Engineer: The target is an HMA domain-containing protein: MTVTTYRVEGMTCGHCVSSVTSEVSKIEGVTGVNVDLTAKLVTVTSGAALDDTAVGAAVDEAGYELAGRVEARDDDAAGAEKAGACCGSGGCS

The starting antibody Fv, with each chain numbered sequentially, is: VH: QVQLVQSGAEVKKPGASVKVSCKASGYNFSWSFIHWVRQAPGQGLEWMGYIFHSTGAAKYNEKFKGKATMTSDTSASTAYMELSSLRSDDTAVYYCARLGRSPELGTYWGQGTTVTVSS VL: DIVMTQSPSTLSASVGDRVTITCKASQSIDTRLAWYQQKPGKAPKLLISDATSLQSGVPSRFSGSGSGTEFTLTISSLQPDDFATYFCQQESLSNPTFGQGTKLEIK

Predicted starting complex, target first:
């Protein structure tokens, strides 16, 4: 399971989340998509390493622009998942 | 400020090849698409393909497969298009373009490169 | 390929006229339609994206309308600077196609 985070420009409306999620989810092997409008980040969960061209094309089709990939963090090297222990709604950031 | 600056005009004989450059500035070149579009004299615009610079992956309009080859050099922020086996009907203006989908991202065209193939 | 058909091919008009240019798509493209202006020896200039969204710096006399398969570019009061060729484009990444163009000439 691979988690890859991309920077995306042009996401200035609330419709952006559904559009990006829809297009990126069409990429083979994608099992999850999270869009953070404030940070301008799209985090993709997939079974194998993603093709950056496919992500760029999906983001472009949604109407936005891929601007980069965030480098892997040390917490990935420690084997710890950032899976939330929180089961409730609210207060997540 | 986003700019796309193309190489100068070329005059070629049939059978030769030409390589047009497109130097980008003012944005993150590596993570973008550059499109190539041609315009024959007195004609409309015709999409030739795109290249994604981060991976070097290109997609071609079927009409131009085998005619055009798109590459890029991310360290120089420069895209290239090579045309092979030139014929007189390859005479055209060739544009590179960054085709945005929203007013905020913008759309930017190079100034065009005239390629003349004379027999 | 999605064929974009413009009409008219040539339009003669005077300064101050209201002009319209029509673009038809061979299949629905929703609102994914751009309009360009091109003057001789110059690259195309984007006027309108997403059928109706006016680009920054484009005069408000330009407007776009339509969705699906039929689209219209309107210039409400023609100015000397507006004599040019106009193209529509369907806005896809992997095979954008352009109309043949409409040449707007001074009468």

Analyst: Every structure and binding effect here comes from computational prediction, not measurement.

Engineer: Heavy-chain F52 rests against target D52 and T53, while heavy-chain S54 grazes D52. Is F52Y with S54A predicted to strengthen or weaken binding?

Analyst: Neither; predicted binding stays about the same, so the start remains the baseline. Y52 meets target T53 and G56, and A54 has no lasting contact. Position 52 seems to accept either ring.

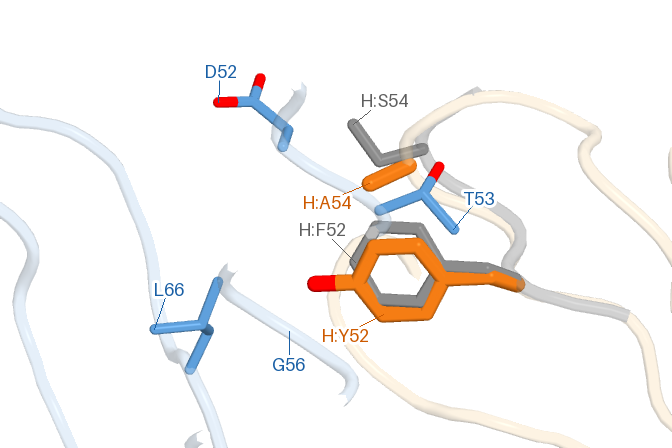
Heavy-chain F52Y and S54A, with old side chains gray, new ones orange, and target D52, T53 and G56 blue. These views use one predicted model apiece and draw its polar contacts as dashes; only those that persist from model to model count as bonds in the text.

Engineer: Heavy-chain F33 lies against target G56 and A57, and heavy-chain F52 against D52 and T53. Hypothetically, would F33D with F52N make binding worse or better?

Analyst: Far worse, by prediction, and no reliable pose emerges. Small polar groups probably cannot cover this helix as the rings do, and aspartate brings negative charge toward an acidic surface.

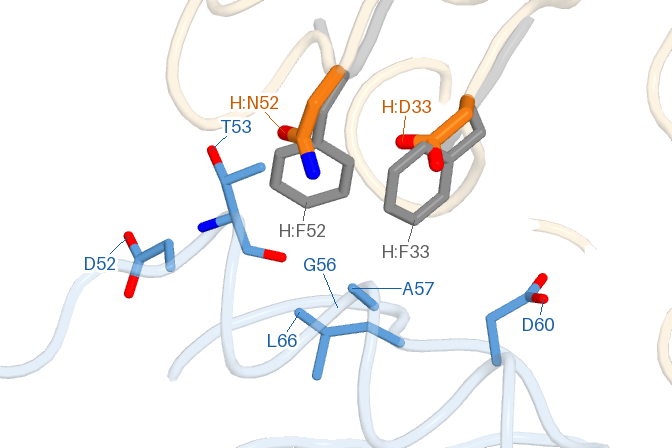
Heavy-chain F33D and F52N, overlaid on the baseline pose beside target D52, T53, G56 and A57.

Engineer: Heavy-chain R101 forms a salt bridge and backbone hydrogen bond with target D60 and touches G63. Light-chain L93 contacts target A57 and D60. Which way does affinity move with R101Y and L93N?

Analyst: Sharply downward in the prediction, with no dependable placement. Losing a charge pair and a nonpolar contact together is the likely cause.

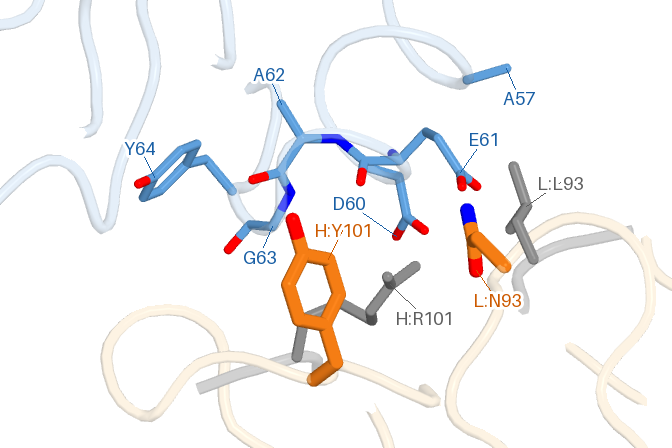
Heavy-chain R101Y and light-chain L93N, overlaid on the baseline pose near target A57, D60 and G63.

Engineer: Heavy-chain F33 covers target G56 and A57, and heavy-chain L105 meets target E9, Y64 and E65. Can F33Q with L105H out-bind the baseline?

Analyst: No, it is predicted to fall short. Its pose is uncertain, but both changes put polar groups where hydrophobic ones sat, which may loosen the packing.

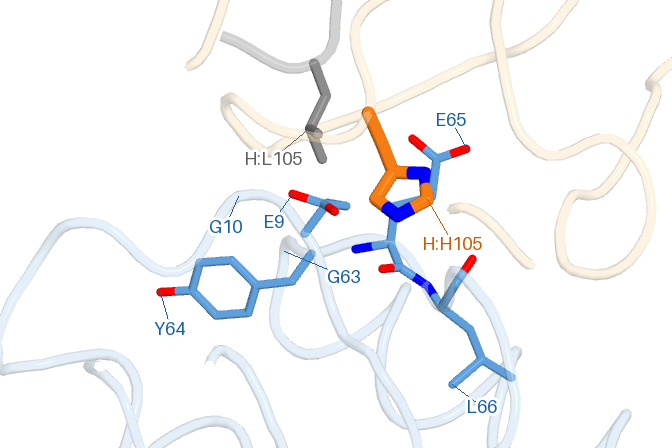
Heavy-chain L105H, overlaid on the baseline pose near target E9, Y64 and E65.

Engineer: Heavy-chain R98 forms a salt bridge with target E65, and heavy-chain S102 brushes target G63. Should R98K with S102N strengthen or weaken binding?

Analyst: It is predicted to strengthen it, and this variant becomes the baseline. K98 keeps the bridge, while N102 hydrogen-bonds to the backbone of target G10 and G63, although heavy-chain R101 loses its backbone bond to D60. The longer amide plausibly reaches loops that serine cannot, but neither change is tested alone.

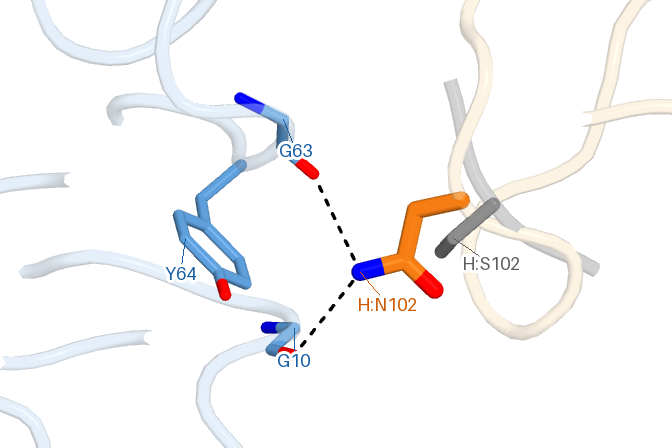
Heavy-chain S102N with target G10, G63 and Y64.

Engineer: Heavy-chain F52 contacts target D52 and T53, and heavy-chain K98 pairs with target E65. Would F52K with K98V make binding worse or better?

Analyst: Much worse, the prediction says, with no trustworthy pose. Valine cannot form the salt bridge, and flexible lysine probably replaces a flat ring poorly, even near an acid.

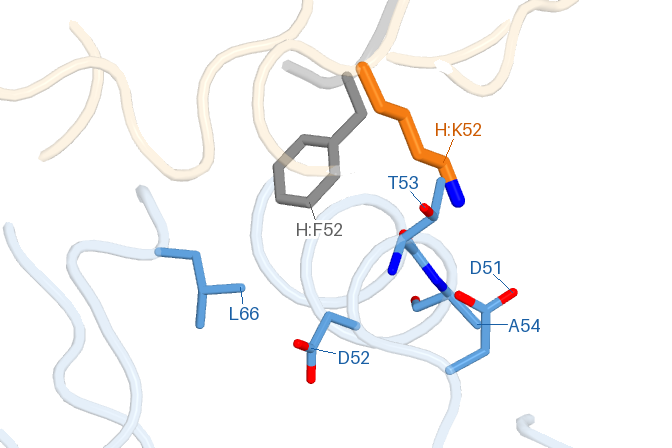
Heavy-chain F52K, overlaid on the baseline pose near target D52 and T53.

Engineer: Heavy-chain H53 and G100 have no consistent target contacts. Where does affinity move with H53P and G100K?

Analyst: Upward, as modelled, so both changes join the baseline. K100 forms salt bridges with target D60 and E65 and lies along E65. Heavy-chain S32 now touches and hydrogen-bonds to E65, and heavy-chain F33 reaches target T53. A positive charge between two acids is the likely benefit, though P53, still without a contact, could help shape its loop.

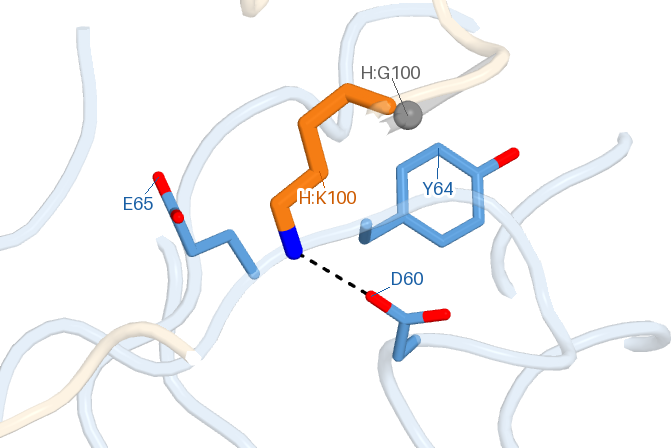
Heavy-chain G100K with target D60, Y64 and E65.

Engineer: Heavy-chain L105 sits against target E9, G10, Y64 and E65. Light-chain R32 holds target E61 by a salt bridge and a backbone hydrogen bond. Can L105Y with R32S beat the baseline?

Analyst: No, its predicted binding is weaker. Y105 adds hydrogen bonds to the backbone of target E9 and G10 but leaves Y64, and light-chain S32 loses hold of E61. The new bonds apparently do not repay those losses.

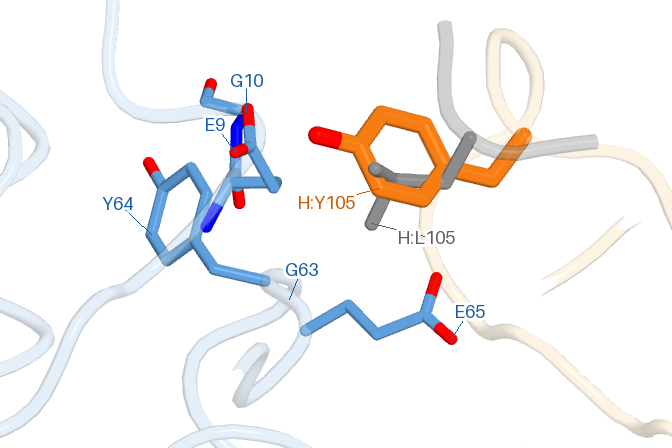
Heavy-chain L105Y with target E9, G10, Y64 and E65.

Engineer: Heavy-chain N28 hydrogen-bonds to the backbone of target A67, and heavy-chain F52 touches target D52 and T53. Is N28D with F52Y expected to strengthen or weaken binding?

Analyst: Neither; it is predicted to be about level, and the baseline stays. D28 only skims A67, and Y52 keeps T53. That suggests the A67 bond is dispensable, unless tyrosine offsets its loss.

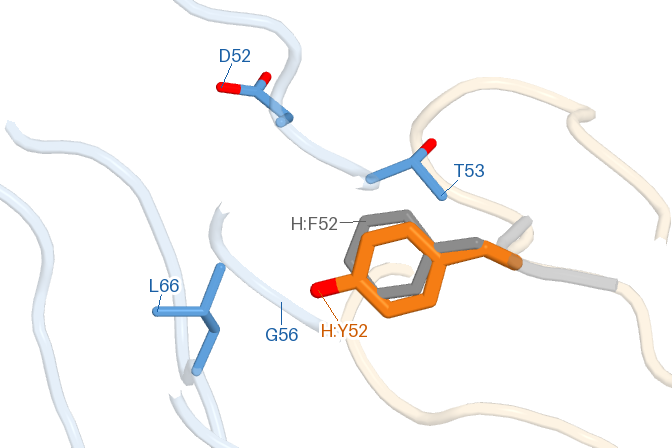
Heavy-chain F52Y with target D52, T53 and G56.

Engineer: Heavy-chain S30 has no regular target contact, while heavy-chain K100 bridges target D60 and E65. Would S30T with K100G be worse or better?

Analyst: Worse for predicted binding. Neither new residue engages the target, and both of the lysine's bridges vanish. Since heavy-chain P53 remains, this supports the lysine's role in the earlier gain, though S30T could contribute to the drop.

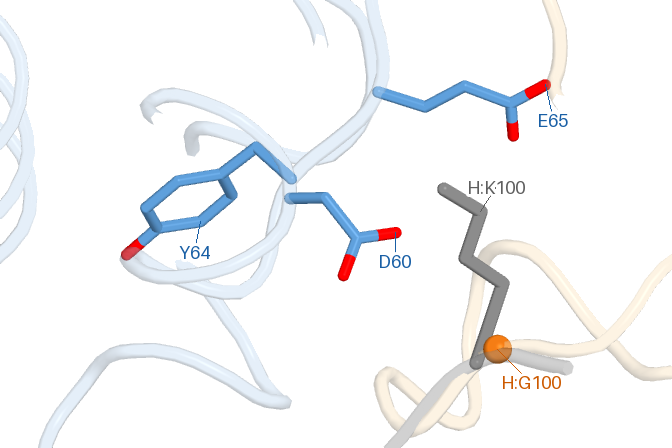
Heavy-chain K100G with target D60, Y64 and E65.

Engineer: Heavy-chain S32 hydrogen-bonds to target E65, and heavy-chain F33 covers target T53, G56 and A57. Which direction does affinity take with S32R and F33S?

Analyst: Steeply downward, by prediction. Heavy-chain R32 touches E65 without a salt bridge, and S33 hydrogen-bonds to target D60. The pose shifts, costing contacts with target D52, A67 and R69. Extra positive charge seems little help when the fit is disturbed.

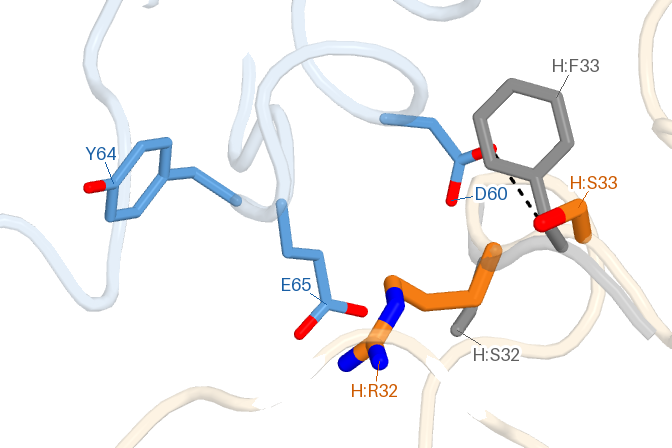
Heavy-chain S32R and F33S near target D60 and E65, with the baseline overlaid on the new pose.

Engineer: Heavy-chain F33 and F52 together span target D52, T53, G56 and A57. Can F33N with F52S out-bind the baseline?

Analyst: No, it is predicted to fall far short, without a convincing pose. This helical patch again appears to need broad nonpolar side chains.

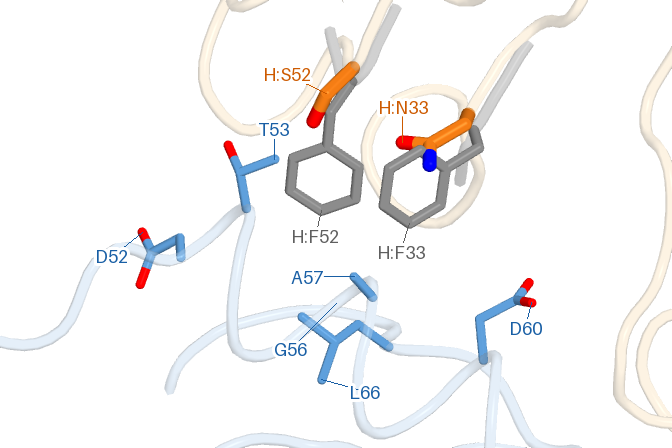
Heavy-chain F33N and F52S, overlaid on the baseline pose beside target D52, T53, G56 and A57.

Engineer: Heavy-chain I34 has no stable target contact, and heavy-chain F52 meets target D52 and T53. Does I34L with F52Y strengthen or weaken predicted binding?

Analyst: It strengthens predicted binding, making this variant the baseline. L34 stays out of contact, Y52 rests on T53, and heavy-chain K100 gains a hydrogen bond to the backbone of target Y64. F52Y tied with other partners, so L34 may help indirectly, but the contacts do not settle why.

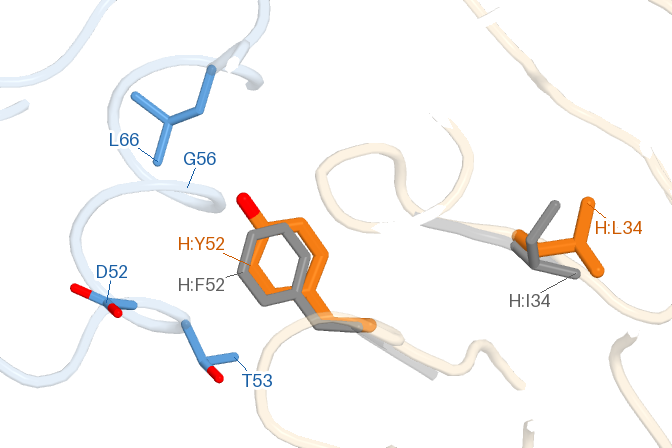
Heavy-chain I34L and F52Y with target D52, T53 and G56.

Engineer: Heavy-chain F33 lies on target G56 and A57, and heavy-chain N102 bonds to the backbone of target G10 and G63. Would F33Y with N102H make binding worse or better?

Analyst: Far worse, as computed. Y33 keeps its packing and adds hydrogen bonds to the backbone of target T53 and A57. However, H102 touches target G63 and Y64 without asparagine's bonds, and target E65 loses its bridge to heavy-chain K100 and its contact with heavy-chain L105. Those losses probably dominate, and either change could be responsible.

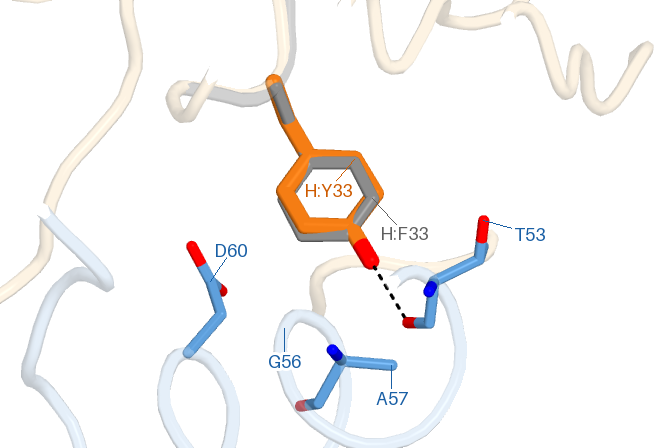
Heavy-chain F33Y with target T53, G56 and A57.

Engineer: Heavy-chain K100 engages target D60, Y64 and E65, and light-chain L93 touches target A57 and D60. Where does affinity go with K100A and L93P?

Analyst: Downward in the prediction. A100 hardly reaches E65, while P93 trades target A57 for E61 and keeps D60. Losing the lysine's bridges is a likely cause, as with glycine, though proline may add to it.

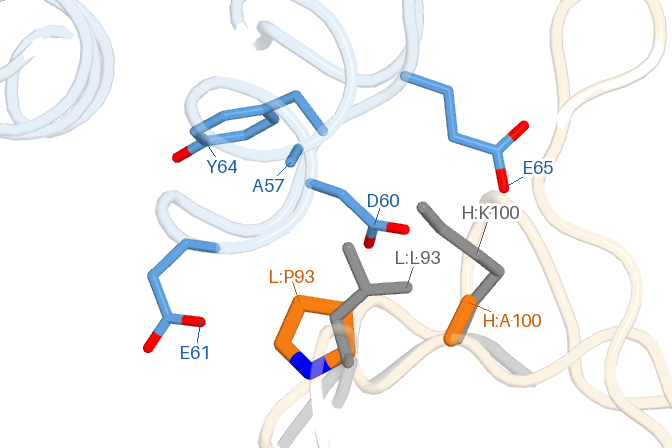
Heavy-chain K100A and light-chain L93P with target A57, D60, E61 and E65.

Engineer: Heavy-chain Y52 rests on target T53, and light-chain L93 on target A57 and D60. Can Y52V with L93Y out-bind the baseline?

Analyst: No, predicted binding is much weaker. V52 scarcely meets T53, Y93 keeps only D60, and heavy-chain K100 loses its bridge to target E65. Valine may be too short and tyrosine too bulky to preserve the fit.

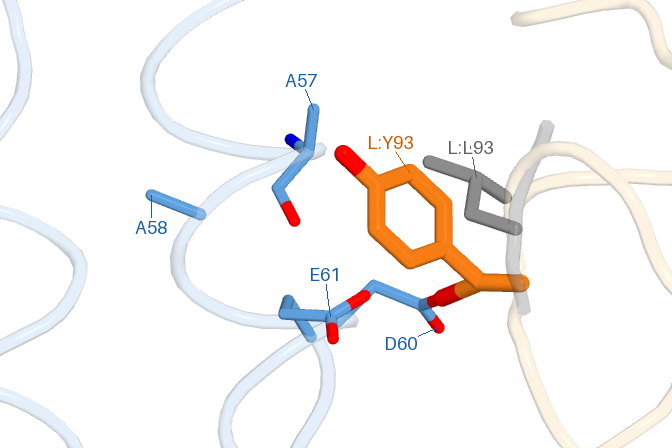
Light-chain L93Y with target A57, D60 and E61.

Engineer: Which variant ranks highest overall?

Analyst: The one carrying heavy-chain I34L, F52Y, H53P, R98K, G100K and S102N, predicted to bind far better than the start, with a confidently modelled interface: VH: QVQLVQSGAEVKKPGASVKVSCKASGYNFSWSFLHWVRQAPGQGLEWMGYIYPSTGAAKYNEKFKGKATMTSDTSASTAYMELSSLRSDDTAVYYCAKLKRNPELGTYWGQGTTVTVSS VL: DIVMTQSPSTLSASVGDRVTITCKASQSIDTRLAWYQQKPGKAPKLLISDATSLQSGVPSRFSGSGSGTEFTLTISSLQPDDFATYFCQQESLSNPTFGQGTKLEIK

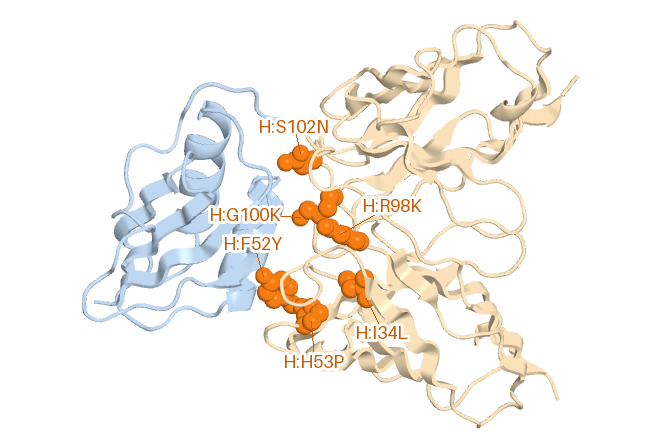
The final complex, with the target pale blue, the binder pale orange and the changed side chains as orange spheres.

Engineer: What does this target want from a binder?

Analyst: The predictions favor well-placed positive charges against its acids: heavy-chain K100 between target D60 and E65, heavy-chain K98 at E65, and light-chain R32 at target E61. Along the target's helix, they favor phenylalanine at heavy-chain 33, phenylalanine or tyrosine at heavy-chain 52, and leucine at light-chain 93. Near target G10, G63 and Y64, they favor heavy-chain N102 for backbone hydrogen bonds and heavy-chain L105 for packing. Heavy-chain W31 lies across the target's L66 to R69 strand, though no variant tests it.

Because the changes come in pairs, these individual roles are inferences. The predictions argue against replacing the rings with small or charged side chains, removing the positive charges, or gaining hydrogen bonds at the expense of salt bridges and close packing.